Nanobody design against a bacterial VapC family toxin

Target, a bacterial type II toxin-antitoxin system VapC family toxin: MVPLVLDASAAINIVLRSDRAGWLSSKLESSATVSVPDLFCPEVANTLWKYVRSGLLSREDALERYETAVRLADHFFSTEELTVEALAEGIQHSHAIYDLTYAVLARRTGSSVLTADRSFARLLEKMNVPVLLAP

Starting nanobody, numbered sequentially along the chain: EVQLVESGGGLVQPGGSLRLSCAASGFTISTYSMAWFRQAPGKEREFVAESDSDGITRYGASVVGRFTMSRDDSKNTVYLQMNSLRAEDTAVYYCAALRDIRGVLLLHYWGQGTLVTVSS

A model of the two together, with the target as the first chain:
């Protein structure tokens, strides 16, 4: 069983029940622990808010999906405590700081990152951080 | 290899009926909550019906009273009897298997989908 860091893109695919939801859910089932930076919460909420704004999701469904996404994680880590290292990596790799907080957390916890974001998966590979990318 | 294969979709007039089947292979449905979802063009997948592992059923508000779900664990198959069909029932219907993962009932397998068209 492998510890995971759960990326917001993976969580969204799971709670919106996309075609990739089954694969992602099976990886969660076979995992040891699931960790996220606390930035995960507003990231998920912001995405669900966009779905409501565009008419694709009701207000009540969005709140329910948010609660489900949060329950997927066992441990929430302070984004503040990850940020200095994330900034250093972001400067080196010329990549968004928010993604780097997940990468730094995965490195610190010996975790693989579960993600549906192909661009982020490429960054993780360059950083030698193990990644499980949704097909 | 896990598969859920839906069948029974087709073209039907308003007020008509169809019976959908979903055959599972690569796992046994007996310990799963089995469900039907549907997706109309441009919309999110919508919950239609669920049968838990004890055979207790529940339905989405838009279909309650018109659709009946059943399961036959011995045939590894679930069914959706759709009566009094309406134009708004037009969608691709998907079979799904759900299981408790980390205390939350999450979708674990999707089927390929079967198209139901209700035209006036």
């Amino acid at each position: 069983m492998v510890p995971l860091v759960l990326d917001a893109s993976a969580a969204i695919n799971i709670v919106l029940r996309s075609d990739r939801a089954g694969w992602l859910s099976s990886k969660l089932e076979s995992s040891a622990t699931v960790s996220v930076p606390d930035l995960f919460c507003p990231e998920v909420a912001n995405t669900l808010w966009k779905y409501v704004r565009s008419g694709l999701l009701s207000r009540e469904d969005a709140l329910e999906r948010y609660e489900t996404a949060v329950r997927l994680a066992d441990h929430f880590f302070s984004t503040e405590e990850l940020t200095v290292e994330a900034l250093a990596e972001g400067i080196q790799h010329s990549h968004a700081i928010y993604d780097l907080t997940y990468a730094v957390l995965a490195r610190r916890t010996g975790s693989s990152v579960l993600t549906a974001d192909r661009s982020f998966a490429r960054l993780l590979e360059k950083m030698n951080v193990p990644v499980l990318l949704a097909p | 290899e896990v598969q859920l294969v839906e069948s029974g979709g087709g073209l039907v007039q308003p007020g008509g009926s169809l019976r959908l089947s979903c055959a599972a292979s690569g796992f046994t449905i007996s310990t799963y909550s089995m469900a039907w979802f549907r997706q109309a063009p441009g919309k999110e997948r919508e919950f239609v019906a669920e049968s838990d592992s004890d055979g207790i059923t529940r339905y989405g508000a838009s279909v309650v009273g018109r659709f009946t779900m059943s399961r036959d664990d011995s045939k590894n198959t679930v069914y959706l009897q759709m009566n009094s069909l309406r134009a708004e029932d037009t969608a691709v219907y998907y079979c799904a298997a759900l299981r408790d993962i980390r205390g939350v009932l999450l979708l674990h397998y999707w089927g390929q989908g079967t198209l139901v068209t209700v035209s006036s």

All structures and effects described here were predicted by a model, and none was tested experimentally.

The first mutant, L106I in CDR3, was predicted to bind far worse than the starting design. L106 had rested against the target's I14 and L72, whereas the mutant could not be placed reliably on the toxin. Isoleucine is just as hydrophobic but branches nearer the backbone, so this spot probably depends on shape.

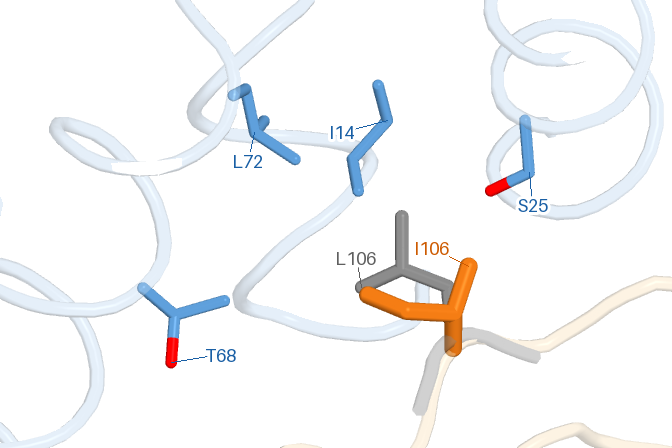
L106I overlaid on the starting pose near target I14, S25, T68 and L72, with the old side chain gray, the new one orange and target residues blue. Each close-up shows one of several predicted models, with close polar atoms joined by dashes; the text goes by what most predictions agree on, which may be fewer bonds.

V104I, also in CDR3, was predicted to boost binding and became the current lead. Valine had lain against the target's R71, and isoleucine reached L72 as well. The added hydrophobic contact apparently outweighed the loss of packing between binder R102 and target V34.

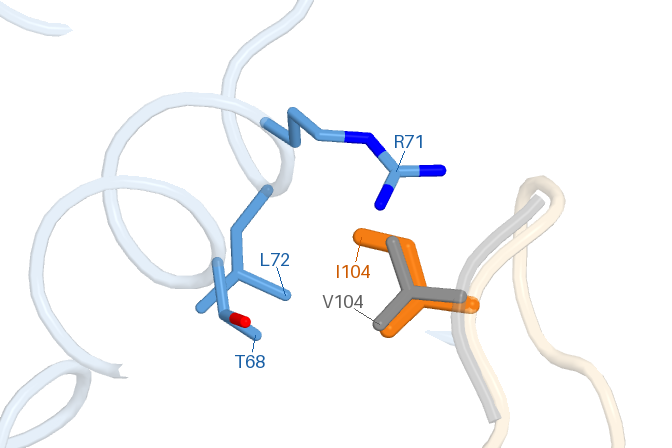
V104I beside target T68, R71 and L72.

For R99I in CDR3, the predicted effect was strongly negative. R99 had formed a salt bridge with the target's E29, which isoleucine cannot do. The model found no convincing complex, suggesting that this charge pair helped anchor the loop.

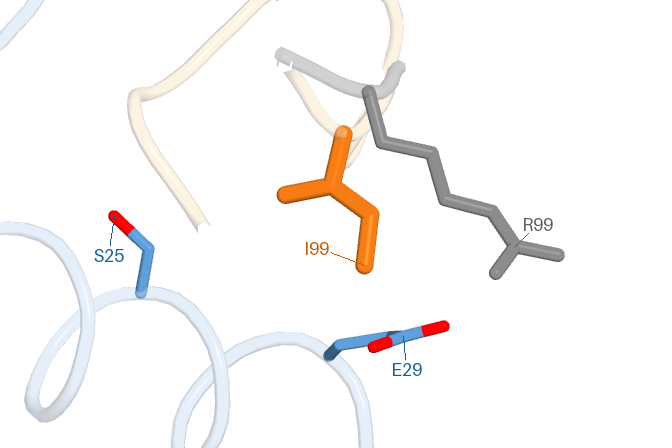
R99I with target S25 and E29.

Combining R99K, L107N and H108G in CDR3 gave a mutant far inferior by the score. In the current lead, R99 paired with target E29, the L107 backbone hydrogen-bonded to target S25, and H108 touched target S26 while hydrogen-bonding to E29. No dependable binding mode remained. Lysine kept the charge with a shorter reach and glycine removed a side chain entirely, but no single mutation could be blamed.

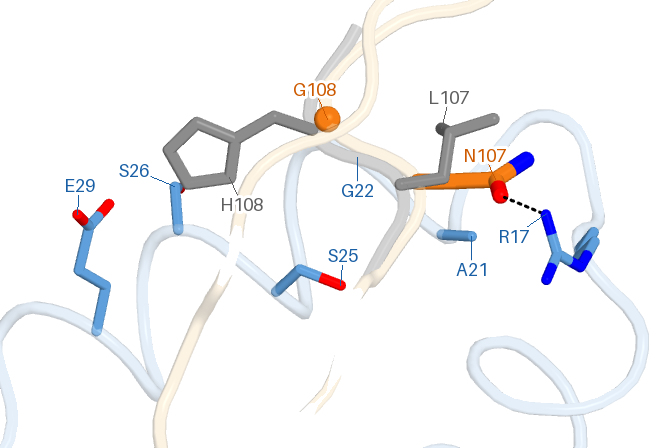
L107N and H108G near target R17, A21, G22, S25, S26 and E29.

L107K alone was predicted to diminish binding sharply. Leucine's hydrogen bond to target S25 came from its backbone, which lysine shares, yet the complex became uncertain. The contacts did not explain this, though a positive charge may be unwelcome near the target's R17.

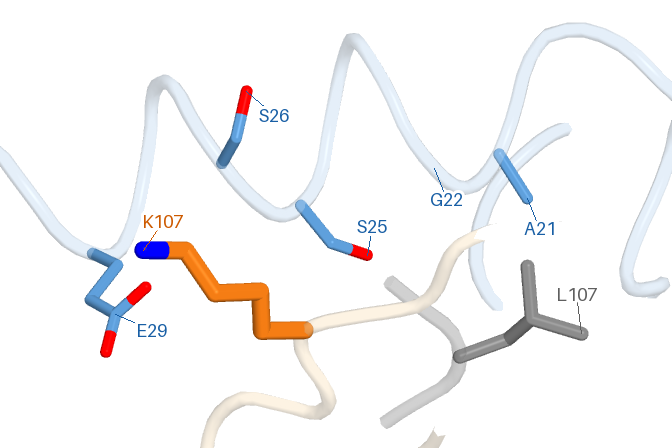
L107K overlaid on the earlier pose near target A21, G22, S25, S26 and E29.

The next mutant carried T31S in CDR1, I56N in CDR2 and the reversion I104V, and it was predicted to bind worse. Binder positions 31 and 56 made no lasting target contact before or after. V104 kept target R71 but lost L72, while binder R102 regained packing on target V34 and lost its hydrogen bond to target S31. The reversion was the likeliest cause, given the earlier result for V104I alone.

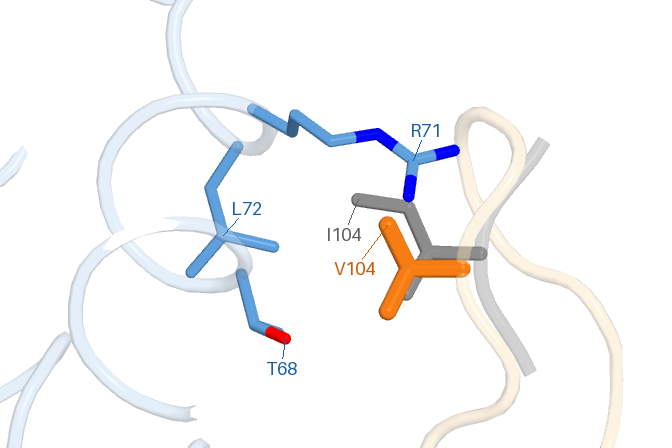
I104V beside target T68, R71 and L72.

The predicted effect of I101V in CDR3 was positive, and it joined V104I in the current lead. Isoleucine had contacted the target's S25, L28 and E29, while valine kept only L28 and E29. Losing a contact did not explain the gain, but the smaller side chain may have let the loop settle more comfortably against this helix.

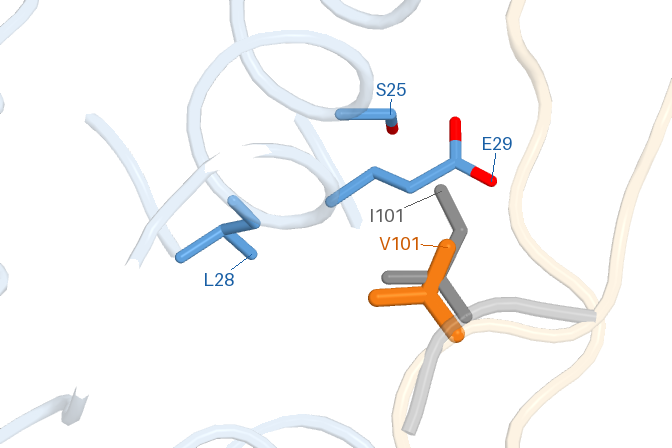
I101V with target S25, L28 and E29.

L106Y was predicted to bind much worse. Leucine had by now nestled among the target's I14, S25 and L72, and with tyrosine the model lost confidence in the arrangement. A large ring with a polar tip probably did not fit a site where even isoleucine had fared badly.

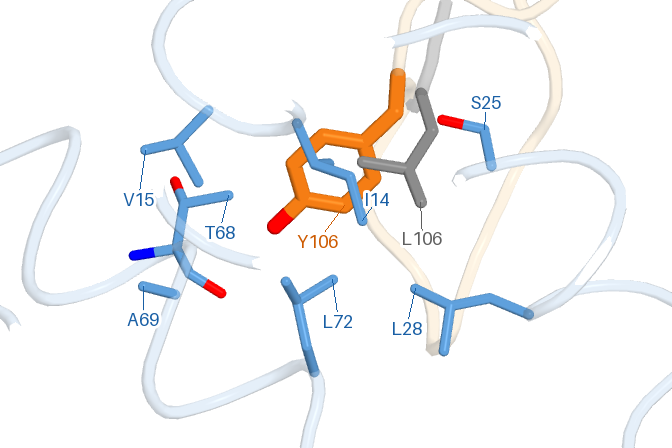
L106Y overlaid on the earlier pose among target I14, V15, S25, L28, T68, A69 and L72.

L107I left predicted binding about the same and was not kept. Isoleucine preserved the backbone hydrogen bond to target S25 and added packing on target R17. Binder I104 also gained contact with target T68, and framework W110 with target D19. In exchange, binder L106 lost target L72, H108 lost its hydrogen bond to target E29, and W110 lost one to the R17 backbone. These shifts seemed to cancel out.

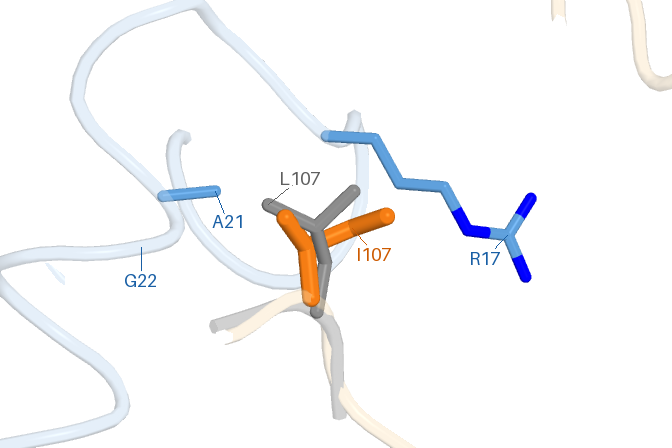
L107I near target R17, A21 and G22.

By the score, I104W was far inferior to the current lead. Isoleucine had fitted against the target's R71 and L72, but tryptophan yielded no trustworthy complex. Its bulky ring was probably more than this helical surface could accommodate.

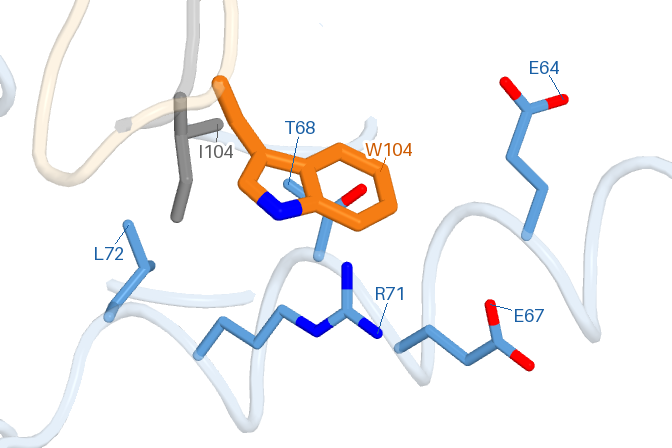
I104W with target E64, E67, T68, R71 and L72.

Together, V101L, R102G and H108N in CDR3 were predicted to diminish binding severely. V101 had lain against target L28 and E29, R102 had made a hydrogen bond to target S31 and a salt bridge to target D74, and H108 had engaged target S26 and E29. The mutant had no well-defined position on the toxin. Removing the arginine was a plausible cause, but it was never tested alone.

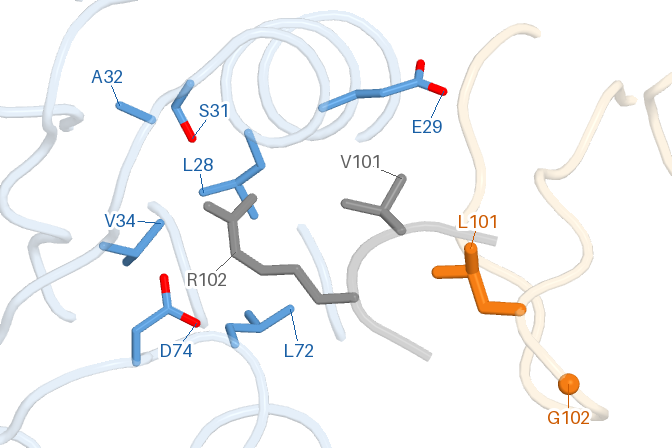
R102G and V101L overlaid on the earlier pose near target L28, E29, S31, A32, V34, L72 and D74.

A mutant with S33T in CDR1, S53T in CDR2 and D100F in CDR3 was predicted to bind better, and all three mutations entered the current lead. Binder positions 33 and 53 had no consistent target contact in either form, and position 100 only grazed target E29 as aspartate or phenylalanine. Removing a negative charge near E29 might have helped, but the contacts offered no explanation and the credit could not be divided.

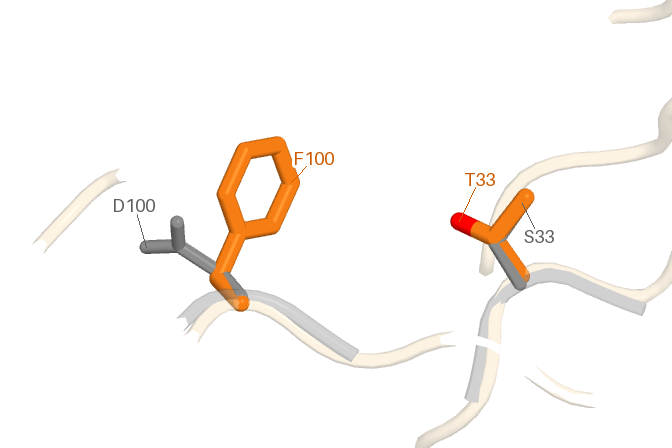
D100F and S33T, with no target residue close enough to be drawn.

H108D had a negative predicted effect. Histidine had touched target S26 and hydrogen-bonded to E29, whereas aspartate merely brushed target G22. Binder R102 gained packing on target L28, evidently too little to compensate. A short acidic side chain likely covered the helix poorly and was repelled by E29.

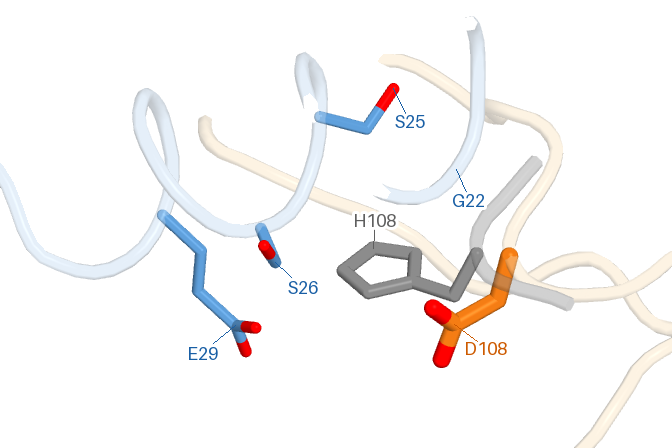
H108D near target G22, S25, S26 and E29.

I104N was predicted to bind far worse. Where isoleucine had packed against target R71 and L72, asparagine left the model without a credible complex. A polar amide is probably a poor partner for leucine and the aliphatic stem of arginine.

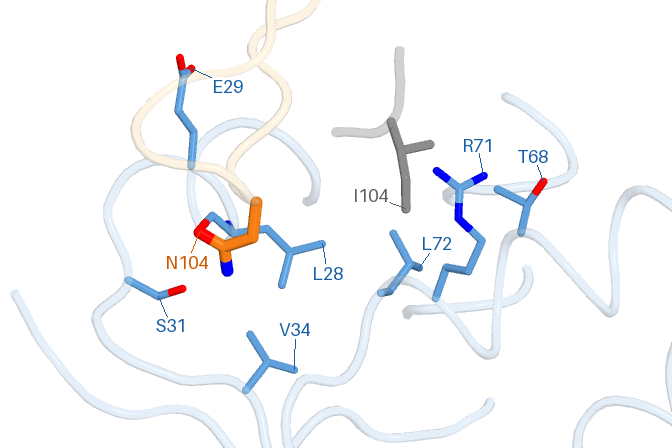
I104N overlaid on the earlier pose with target L28, E29, S31, V34, T68, R71 and L72.

H108F was superior by the score and became the current lead. Phenylalanine gave up histidine's hydrogen bond to target E29 but packed across target S25, S26 and E29. Together with H108D, this suggested that covering the helix with a ring mattered more than the hydrogen bond.

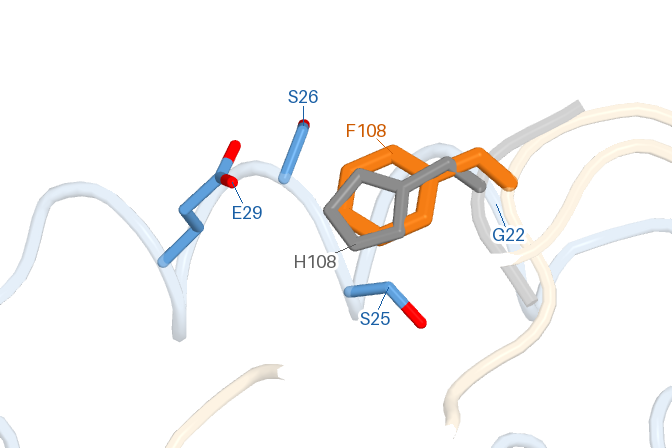
H108F near target G22, S25, S26 and E29.

That mutant was the best overall, carrying S33T, S53T, D100F, I101V, V104I and H108F. It had a confidently modelled interface and was predicted to bind far better than the starting design.

Final sequence: EVQLVESGGGLVQPGGSLRLSCAASGFTISTYTMAWFRQAPGKEREFVAESDTDGITRYGASVVGRFTMSRDDSKNTVYLQMNSLRAEDTAVYYCAALRFVRGILLLFYWGQGTLVTVSS

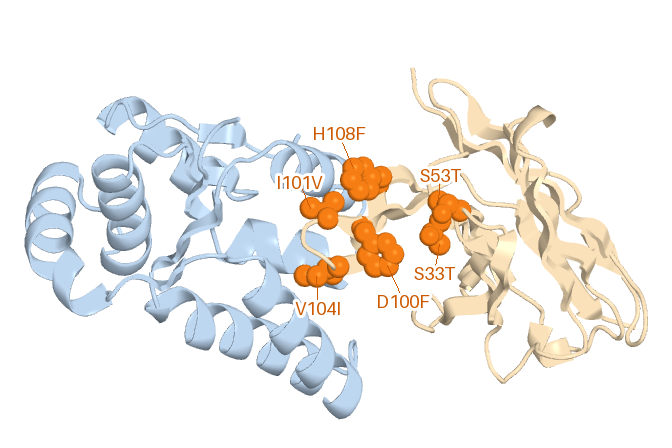
The whole final complex, with the target pale blue, the binder pale orange and side chains that differ from the start as orange spheres.

Overall, the predictions favored an interface carried by CDR3, with closely fitted hydrophobic side chains: leucine at binder position 106 against target I14, S25 and L72, isoleucine at 104 against R71 and L72, valine at 101 against L28 and E29, and phenylalanine at 108 over S25, S26 and E29. Position 107 accepted leucine or isoleucine, with its backbone bonded to target S25. Binder R99 paired with target E29 and binder R102 with target D74, although only R99 was probed alone. Further hydrogen bonds linked the binder's G103 backbone to target R71 and binder W110 to the target's R17 backbone.

The predictions argued against isoleucine or tyrosine at binder position 106, very bulky or polar residues at 104, lysine at 107, aspartate at 108 and loss of the charge at 99. Framework E44 remained close to the like-charged target D61, a possible liability that no mutant examined.